# Side-chain changes in a minibinder against PqqD

The target was pyrroloquinoline quinone biosynthesis protein PqqD from Actinomycetes.

Target sequence: MSDQVPVLAPCEVPRRVLGIRIRRSGQDVLLGFEDNALLLEGAGALIYRAVDGTRSVGVLARLLAHEYGIEEEEALADVSDFLADLTAQKIIEFSP

Starting binder: GEEEEEGPASPEEAEFERAILDFVRMLKEGPSPSESLRRIYRKYPNRTMSFSRDGLEITVNGQPIPAEESAEFHRAFLEFLNQ

Predicted structure:
């Protein structure tokens, strides 16, 4: 358990930050910003593709759990960790 | 199309992003320079790869993979860009 990673409430809804360049290649997503790019594959790509400003963290966790056959509690932790990482990089944000 | 693009990109940004996708395609499908790179690539299926002109970093659930494995990708990517 990560002591320093905030736990996201399942009802919170993430959205994509404007200005991020998005390239899709099959199921993968390449995000371009400034002098950097982030390639999302597998679970990360699945989660990011599902972020549309209407799906809650809880819905995202259910999608992950279903796709990978893991428990919803584990999926919620994984989604929370992933979204926190993307938030720190200013790739996604949460509406107040 | 095979690729979707959202948001504006300079020619330099577009070229860099395309080079990244070419590098990844090589790792997945092409003749890899070493089986070691392909093995490490497959070891971390839930990875996130962060690219810059200074190299790349690989994370799983926000945590970097072991430094020696990451360094191998870092060198391979920079070498790919120099071609």
């Amino acid at each position: 358990m990560s002591d320093q990673v905030p736990v996201l409430a399942p009802c919170e809804v993430p959205r994509r930050v404007l200005g991020i360049r998005i390239r899709r290649s099959g199921q993968d997503v390449l995000l371009g910003f400034e002098d950097n790019a982030l390639l999302l594959e597998g679970a990360g790509a699945l989660i990011y593709r599902a972020v549309d400003g209407t799906r809650s963290v809880g819905v995202l966790a259910r999608l992950l759990a279903h796709e990978y056959g893991i428990e919803e509690e584990e999926a919620l932790a994984d989604v929370s960790d992933f979204l926190a990482d993307l938030t720190a990089q200013k790739i996604i944000e949460f509406s107040p | 199309g095979e690729e979707e693009e959202e948001g504006p990109a300079s020619p330099e940004e577009a070229e860099f992003e395309r080079a990244i996708l070419d590098f990844v395609r090589m790792l997945k499908e092409g003749p890899s320079p070493s089986e070691s790179l392909r093995r490490i690539y497959r070891k971390y299926p839930n990875r996130t790869m962060s690219f810059s002109r200074d190299g790349l970093e690989i994370t799983v659930n926000g945590q970097p993979i072991p430094a020696e494995e990451s360094a191998e990708f870092h060198r391979a990517f920079l070498e790919f860009l120099n071609q």

All structures described here, and all gains, losses and ties, were computational estimates rather than measurements.

## Round 1: Y to F at position 41, N to Y at position 46, M to R at position 49

This variant ranked worse than the starting design, which remained the baseline. Originally, binder Y41 hydrogen-bonded to target E41, loop residue N46 grazed target A43, and strand residue M49 paired backbones with target L39 and packed against it. Losing a hydroxyl or placing charge beside leucine could have hurt, but the variant could not be placed reliably on the target.

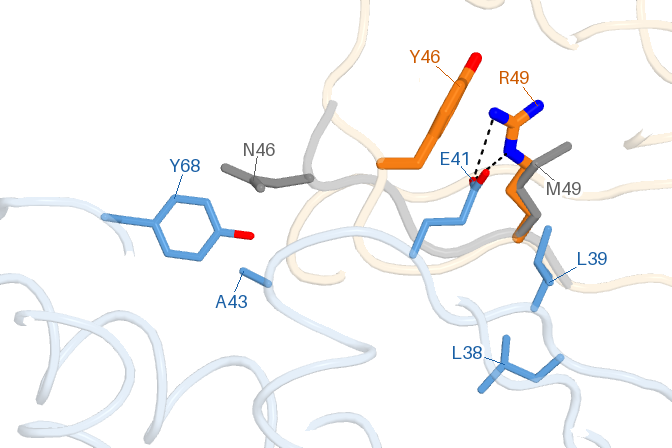
M to R at position 49 and N to Y at position 46 near target L39, E41 and A43, with old side chains gray, new ones orange and target residues blue. These views use one predicted model apiece and draw its polar contacts as dashes; the discussion ignores those that don't recur across predictions.

## Round 2: E to Y at position 6, I to V at position 20

The ranking was essentially unchanged, and neither change was kept. Binder loop position 6 retained its packing and backbone hydrogen bond with target I22, while the smaller valine in the first helix still reached target L30. Backbone bonds can survive quite different side chains.

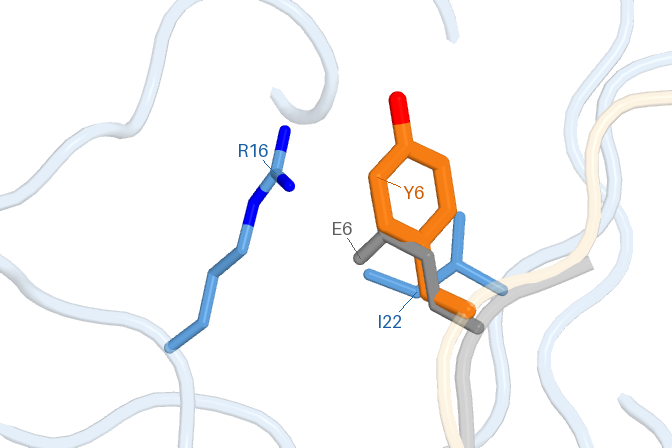
E to Y at position 6, beside target R16 and I22.

## Round 3: E to V at position 5, T to I at position 48

The modelled interaction got stronger, and this pair entered the baseline. Binder V5 still lay against target R23, though without glutamate's salt bridge. On the binder's first strand, T48 had packed against target L38, whereas I48 also reached F82 and D85. A larger, nonpolar side chain plausibly suited this largely hydrophobic patch.

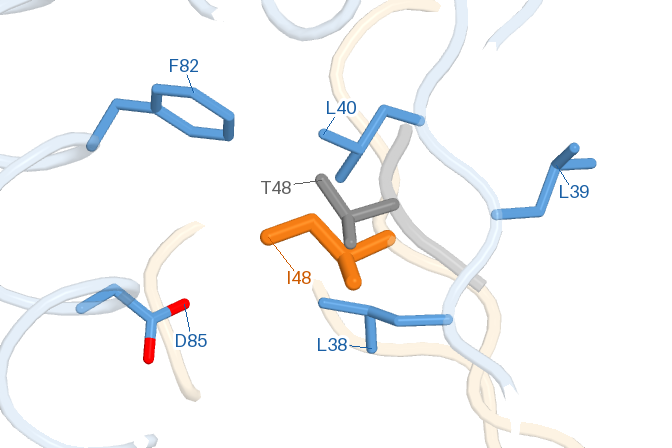
T to I at position 48, facing target L38, F82 and D85.

## Round 4: L to M at position 21, M to F at position 49, S to Q at position 52

These changes ranked worse and were dropped. In the binder's first helix, M21 kept leucine's contacts with target S25 and L30 but lost R23. Along the strand, F49 preserved the pairing and packing with target L39, and position 52 still only brushed target D35 and N36. Such similar contacts revealed no clear cause.

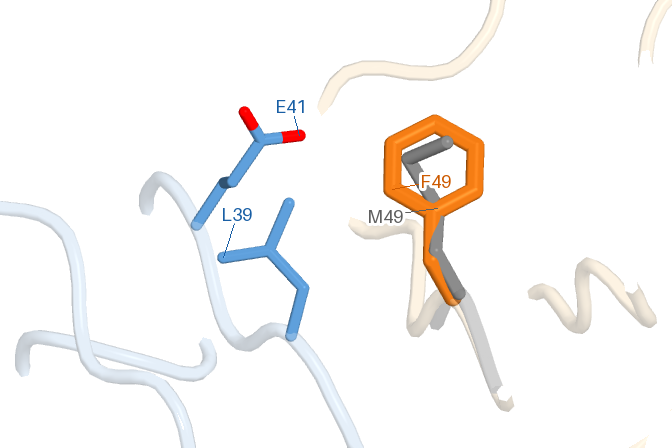
M to F at position 49, near target L39 and E41.

## Round 5: E to F at position 4, E to W at position 13, F to Y at position 51

The result ranked far worse, so the baseline stood. Binder E13, in the first helix, had formed a salt bridge with target R21; tryptophan lay against target D35 and N36 instead. Position 4 lost only faint contacts, and Y51 kept the backbone bond to target A37. Leaving R21 or adding a hydroxyl at position 51 may have been costly.

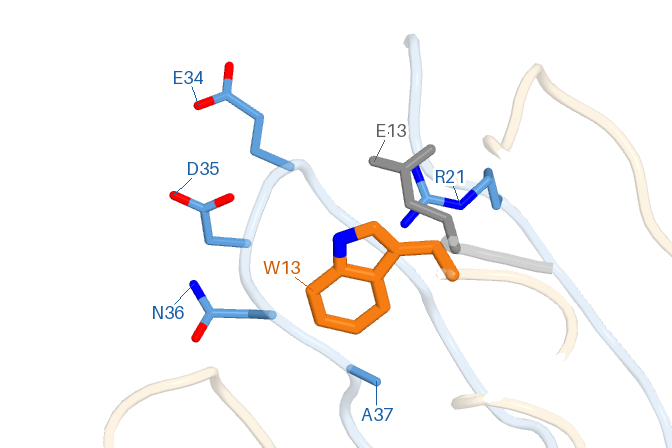
E to W at position 13, with target R21, D35 and N36.

## Round 6: K to H at position 28, R to S at position 47

The modelled interaction became much weaker, and both changes were discarded. Binder helix residue K28 had formed salt bridges with target D28 and E41, and binder loop residue R47 with E41. The shorter, largely uncharged replacements made only glancing contact. This acidic patch appeared to need long, positive partners.

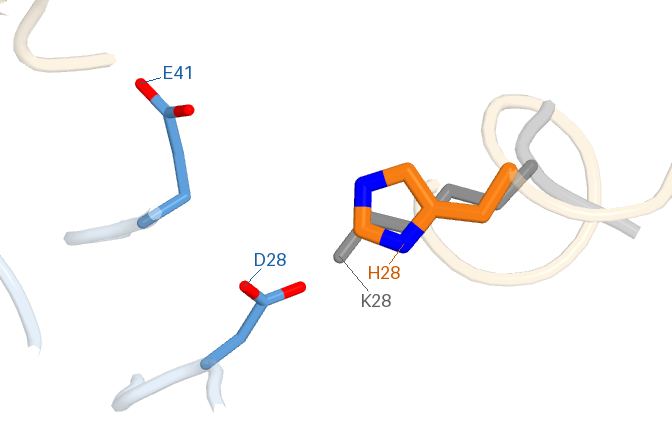
K to H at position 28, opposite target D28 and E41.

## Round 7: A to D at position 9, F to H at position 51

This pair ranked far worse and was not kept. Binder loop residue A9 had rested against target R21, and F51 had paired backbones with target A37. Both replacements added polarity, but no dependable complex emerged to explain the decline.

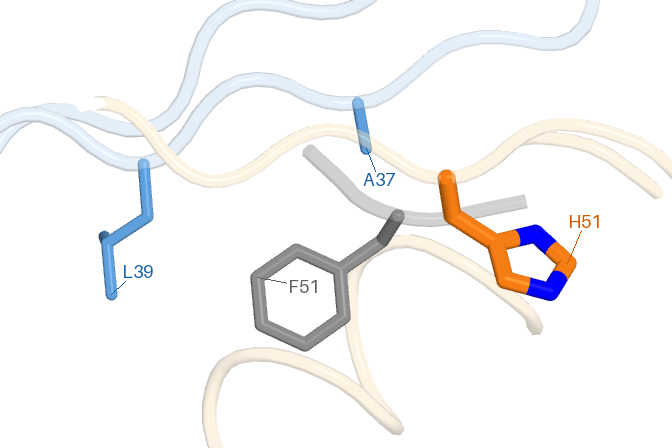
F to H at position 51, near target A37 and L39.

## Round 8: G to S at position 1, K to R at position 28, P to V at position 33

Together these ranked better and were carried forward. Binder R28 preserved lysine's salt bridges to target D28 and E41, while loop positions 1 and 33 had no lasting target contact before or after. Arginine's broad charged group may have spanned the acids better, although effects of the loop changes on the fold could not be excluded.

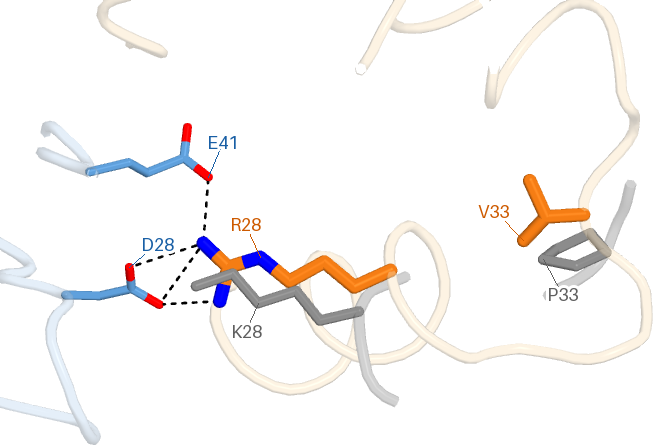
K to R at position 28 and P to V at position 33, with target D28 and E41.

## Round 9: T to L at position 59, S to N at position 70

The modelled interaction strengthened, making this the new baseline. On the binder's second strand, L59 lightly touched target Q89, where threonine had made no steady contact. Position 70, in the third helix, stayed off the interface. So faint a contact hardly explained the gain.

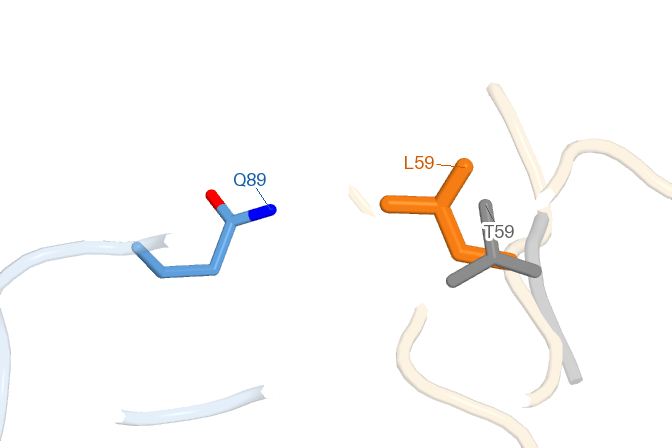
T to L at position 59, beside target Q89.

## Round 10: I to T at position 48, S to A at position 50

The design ranked worse, and the baseline held. Binder I48 had been packing against target L38, L40 and F82; threonine reached only L38. Strand position 50 skimmed target A37 and L38 either way. Lost hydrophobic packing was the likelier cause, consistent with round 3.

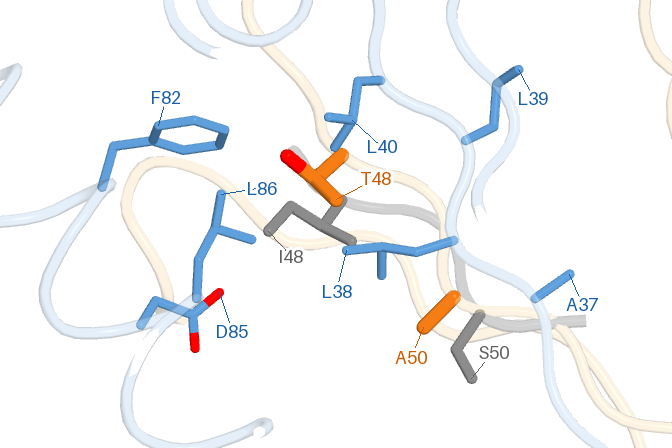
I to T at position 48 and S to A at position 50, with target A37, L38, L40 and F82.

## Round 11: E to D at position 3, R to M at position 53

These loop changes made no appreciable difference and were left behind. The shorter binder D3 gave up a salt bridge with target R23 and merely grazed R24, while position 53 remained without steady contact. That bridge from the binder's N-terminal loop seemed dispensable.

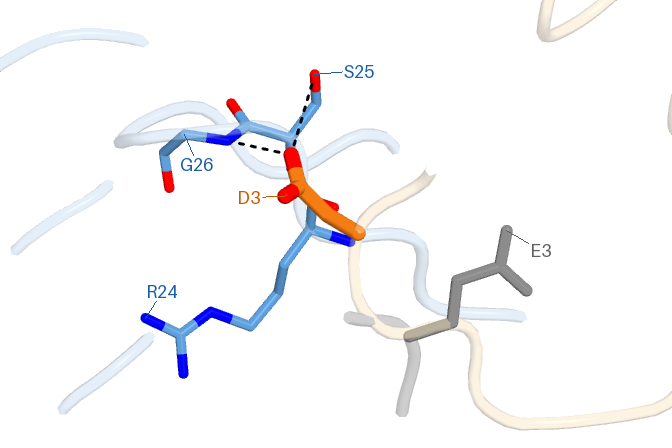
E to D at position 3 near target R24 and S25, with the old binder superimposed on the new pose.

## Round 12: E to P at position 2, L to N at position 21

The variant ranked about level with the baseline, which was retained. Binder position 2 lost a faint contact with target R24. Binder L21 had packed against target R23, S25 and L30, whereas asparagine only brushed S25, and binder E17 lost its bridge to target R21. New packing of binder V5 against target R21 and binder F51 against target L39 may have compensated.

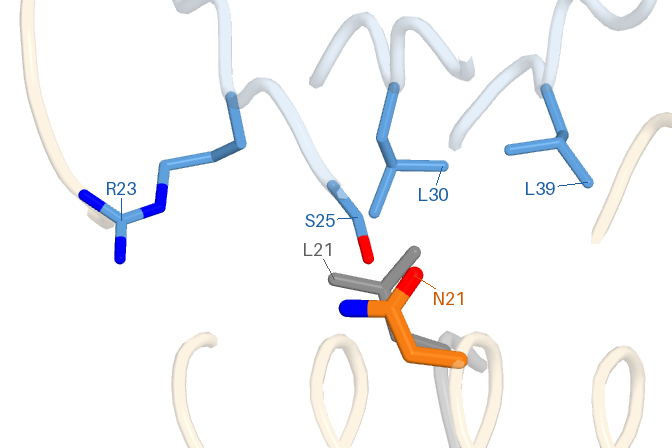
L to N at position 21, facing target R23, S25 and L30.

## Round 13: I to T at position 48, L to T at position 59

Restoring both threonines weakened the modelled interaction, so neither stayed. Binder T48 held on to target L38 and L40 but lost F82, and T59 no longer reached target Q89. Contact with F82 again looked valuable, though either reversal could have contributed.

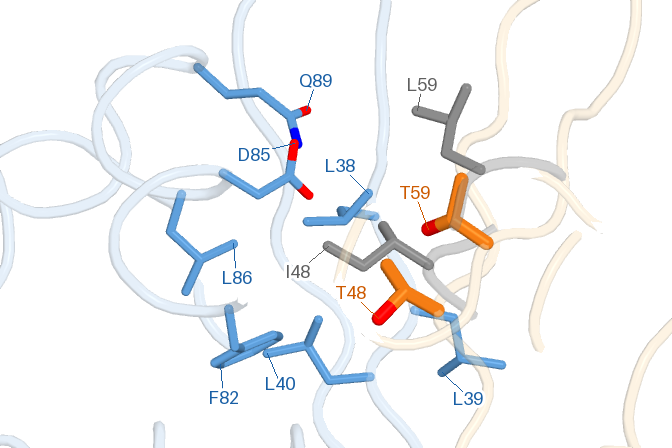
I to T at position 48 and L to T at position 59, with target L38, L40, F82 and Q89.

## Round 14: I to Q at position 48, R to Y at position 53

This combination ranked worse and was set aside. Binder Q48 still packed against target L38 and L40, but exchanged F82 for hydrogen bonds to D85 and Q89. Position 53 stayed clear of the target. The new polar bonds apparently did not make up for isoleucine's nonpolar fit.

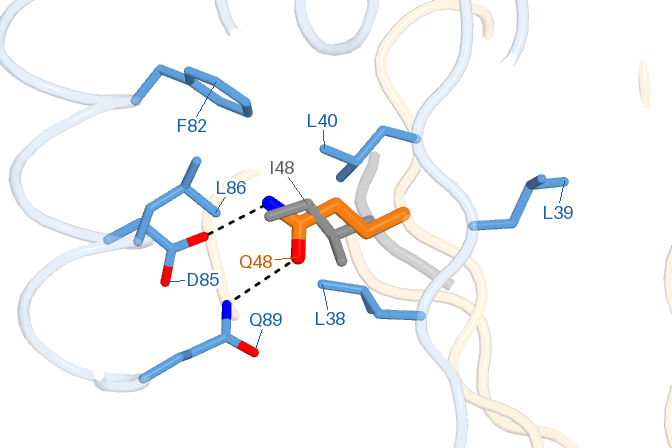
I to Q at position 48, among target L38, L40, F82, D85 and Q89.

## Round 15: E to Y at position 6, E to Y at position 13

The modelled interaction stayed about the same, and the baseline was kept. Binder position 6 went from grazing target I20 to packing against R21 and R23. Binder Y13 lost the salt bridge to target R21 but still lay against it, adding packing with G32 and hydrogen bonds to the F33 and N36 backbones. These gains, with a new bond from binder G7 to R21, may have offset the missing charge.

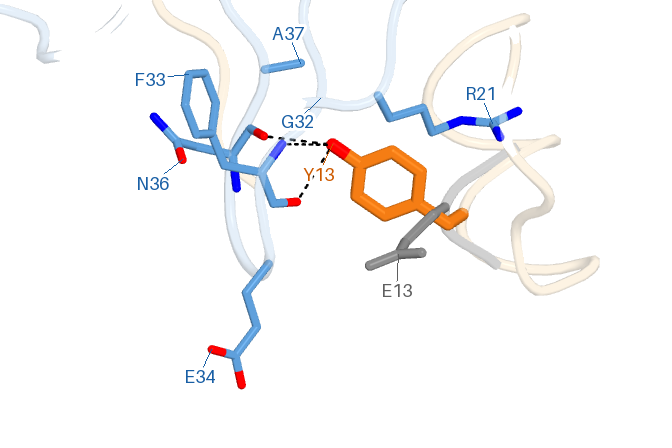
E to Y at position 13, with target R21, G32, F33 and N36.

## Round 16: E to R at position 17, S to P at position 50

A far worse ranking ruled this pair out. Binder E17, in the first helix, had bridged target R21 and R23. Arginine kept contact with target L30 but put positive charge beside R21, suggesting repulsion. Binder P50 packed more closely against target L38 than serine had, yet proline lacks a backbone NH and may have strained the strand.

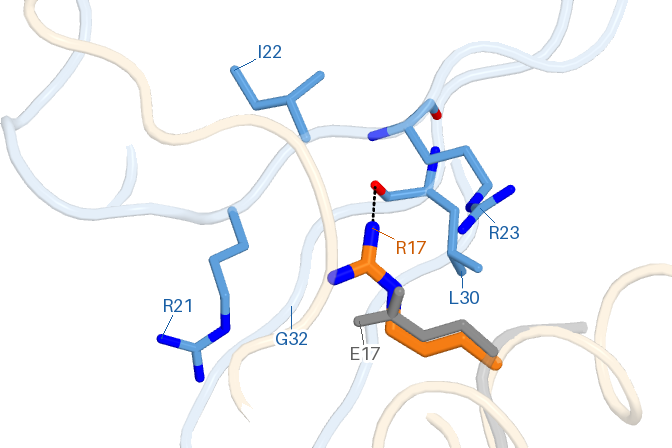
E to R at position 17, near target R21, R23 and L30.

## Round 17: E to H at position 13, I to K at position 48

The modelled interaction weakened sharply, leaving the baseline in place. Binder H13 replaced the salt bridge to target R21 with a hydrogen bond and also contacted E34. Binder K48 gained a salt bridge with target D85 but lost L40 and F82. Charge pairing seemed a poor substitute for that packing, though histidine may have shared the cost.

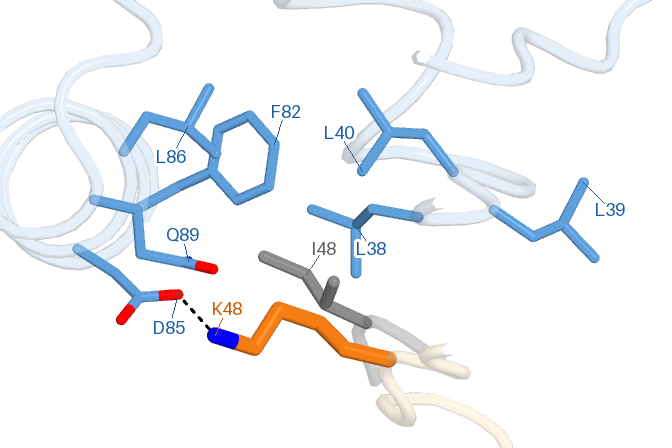
I to K at position 48, beside target L38, L40, F82 and D85.

## Round 18: E to I at position 4, S to V at position 50, F to T at position 51

This set ranked far worse and was rejected. Binder position 4 traded a salt bridge with target R16 and packing against I22 for packing against R23. Binder V50 settled against target L38, and T51 kept the backbone pairing with target A37 while adding a hydrogen bond. Binder A9 also left target R21. The loop's lost contacts or the missing aromatic ring may have outweighed the additions.

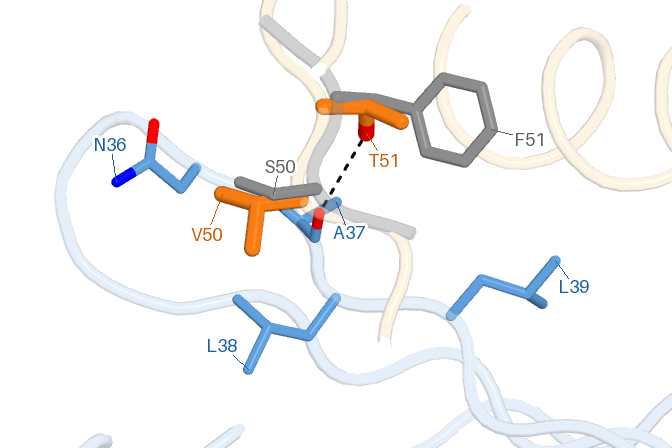
F to T at position 51 and S to V at position 50, along target N36, A37, L38 and L39.

## Round 19: E to Y at position 13, F to R at position 51, N to E at position 61

The modelled interaction was much weaker, and none of these changes was adopted. The binder shifted: R51 paired backbones with target D35 instead of A37 and formed a salt bridge there. Binder Y13 touched target R21 without a salt bridge, and loop position 61 lost its light contact with target D81 and D85. Binder A9, I20 and R47 lost their respective interactions with target R21, L30 and E41. Since Y13 had been tolerated in round 15, altered strand pairing was a likelier cause.

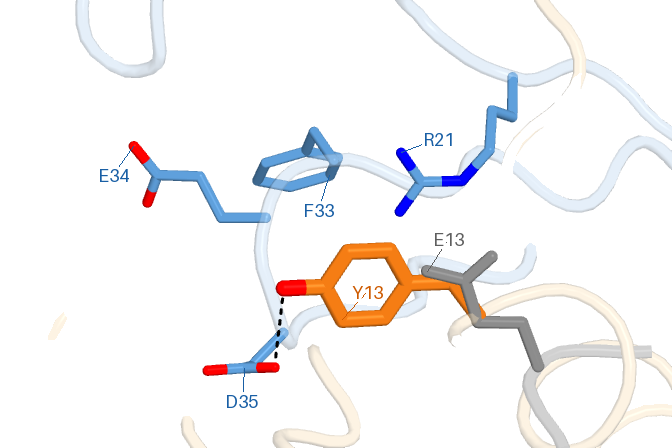
E to Y at position 13, with target R21, E34 and D35.

## The final design

The baseline from round 9 was the best overall and ranked far better than the start. It carried binder S1, V5, R28, V33, I48, L59 and N70, and its interface was predicted with confidence.

Final binder: SEEEVEGPASPEEAEFERAILDFVRMLREGPSVSESLRRIYRKYPNRIMSFSRDGLEILVNGQPIPAEENAEFHRAFLEFLNQ

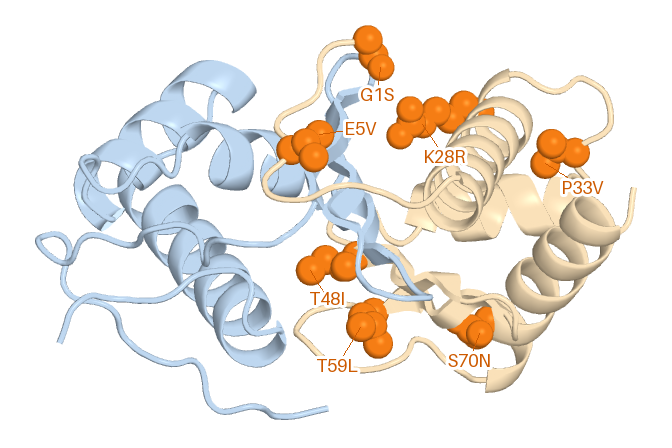
The final complex, with the target pale blue, the binder pale orange and side chains differing from the start as orange spheres.

## What the target wanted from a binder

The predictions favored a binder strand paired with the target's, with M49 opposite target L39 and F51 opposite target A37. Isoleucine at binder position 48 covered target L38, L40 and F82, and variants with threonine, glutamine or lysine there all ranked worse. Every variant lacking F51 ranked far worse, although each carried other changes and the contacts did not fully explain the pattern.

The predictions also favored complementary charges: binder R28 and R47 at the acidic patch of target D28 and E41, and binder E13 and E17 at the basic patch of target R21 and R23. Between these, nonpolar binder I20 and V24 covered target L30 and L39. Positions 20 and 21 and parts of the N-terminal loop allowed some variation, and position 13 accepted tyrosine in one combination.

The changes to avoid, judged from combined trials, were polar side chains at binder position 48, replacement of F51, proline in the pairing strand, positive charge at position 17, and loss of the positive charges at positions 28 and 47.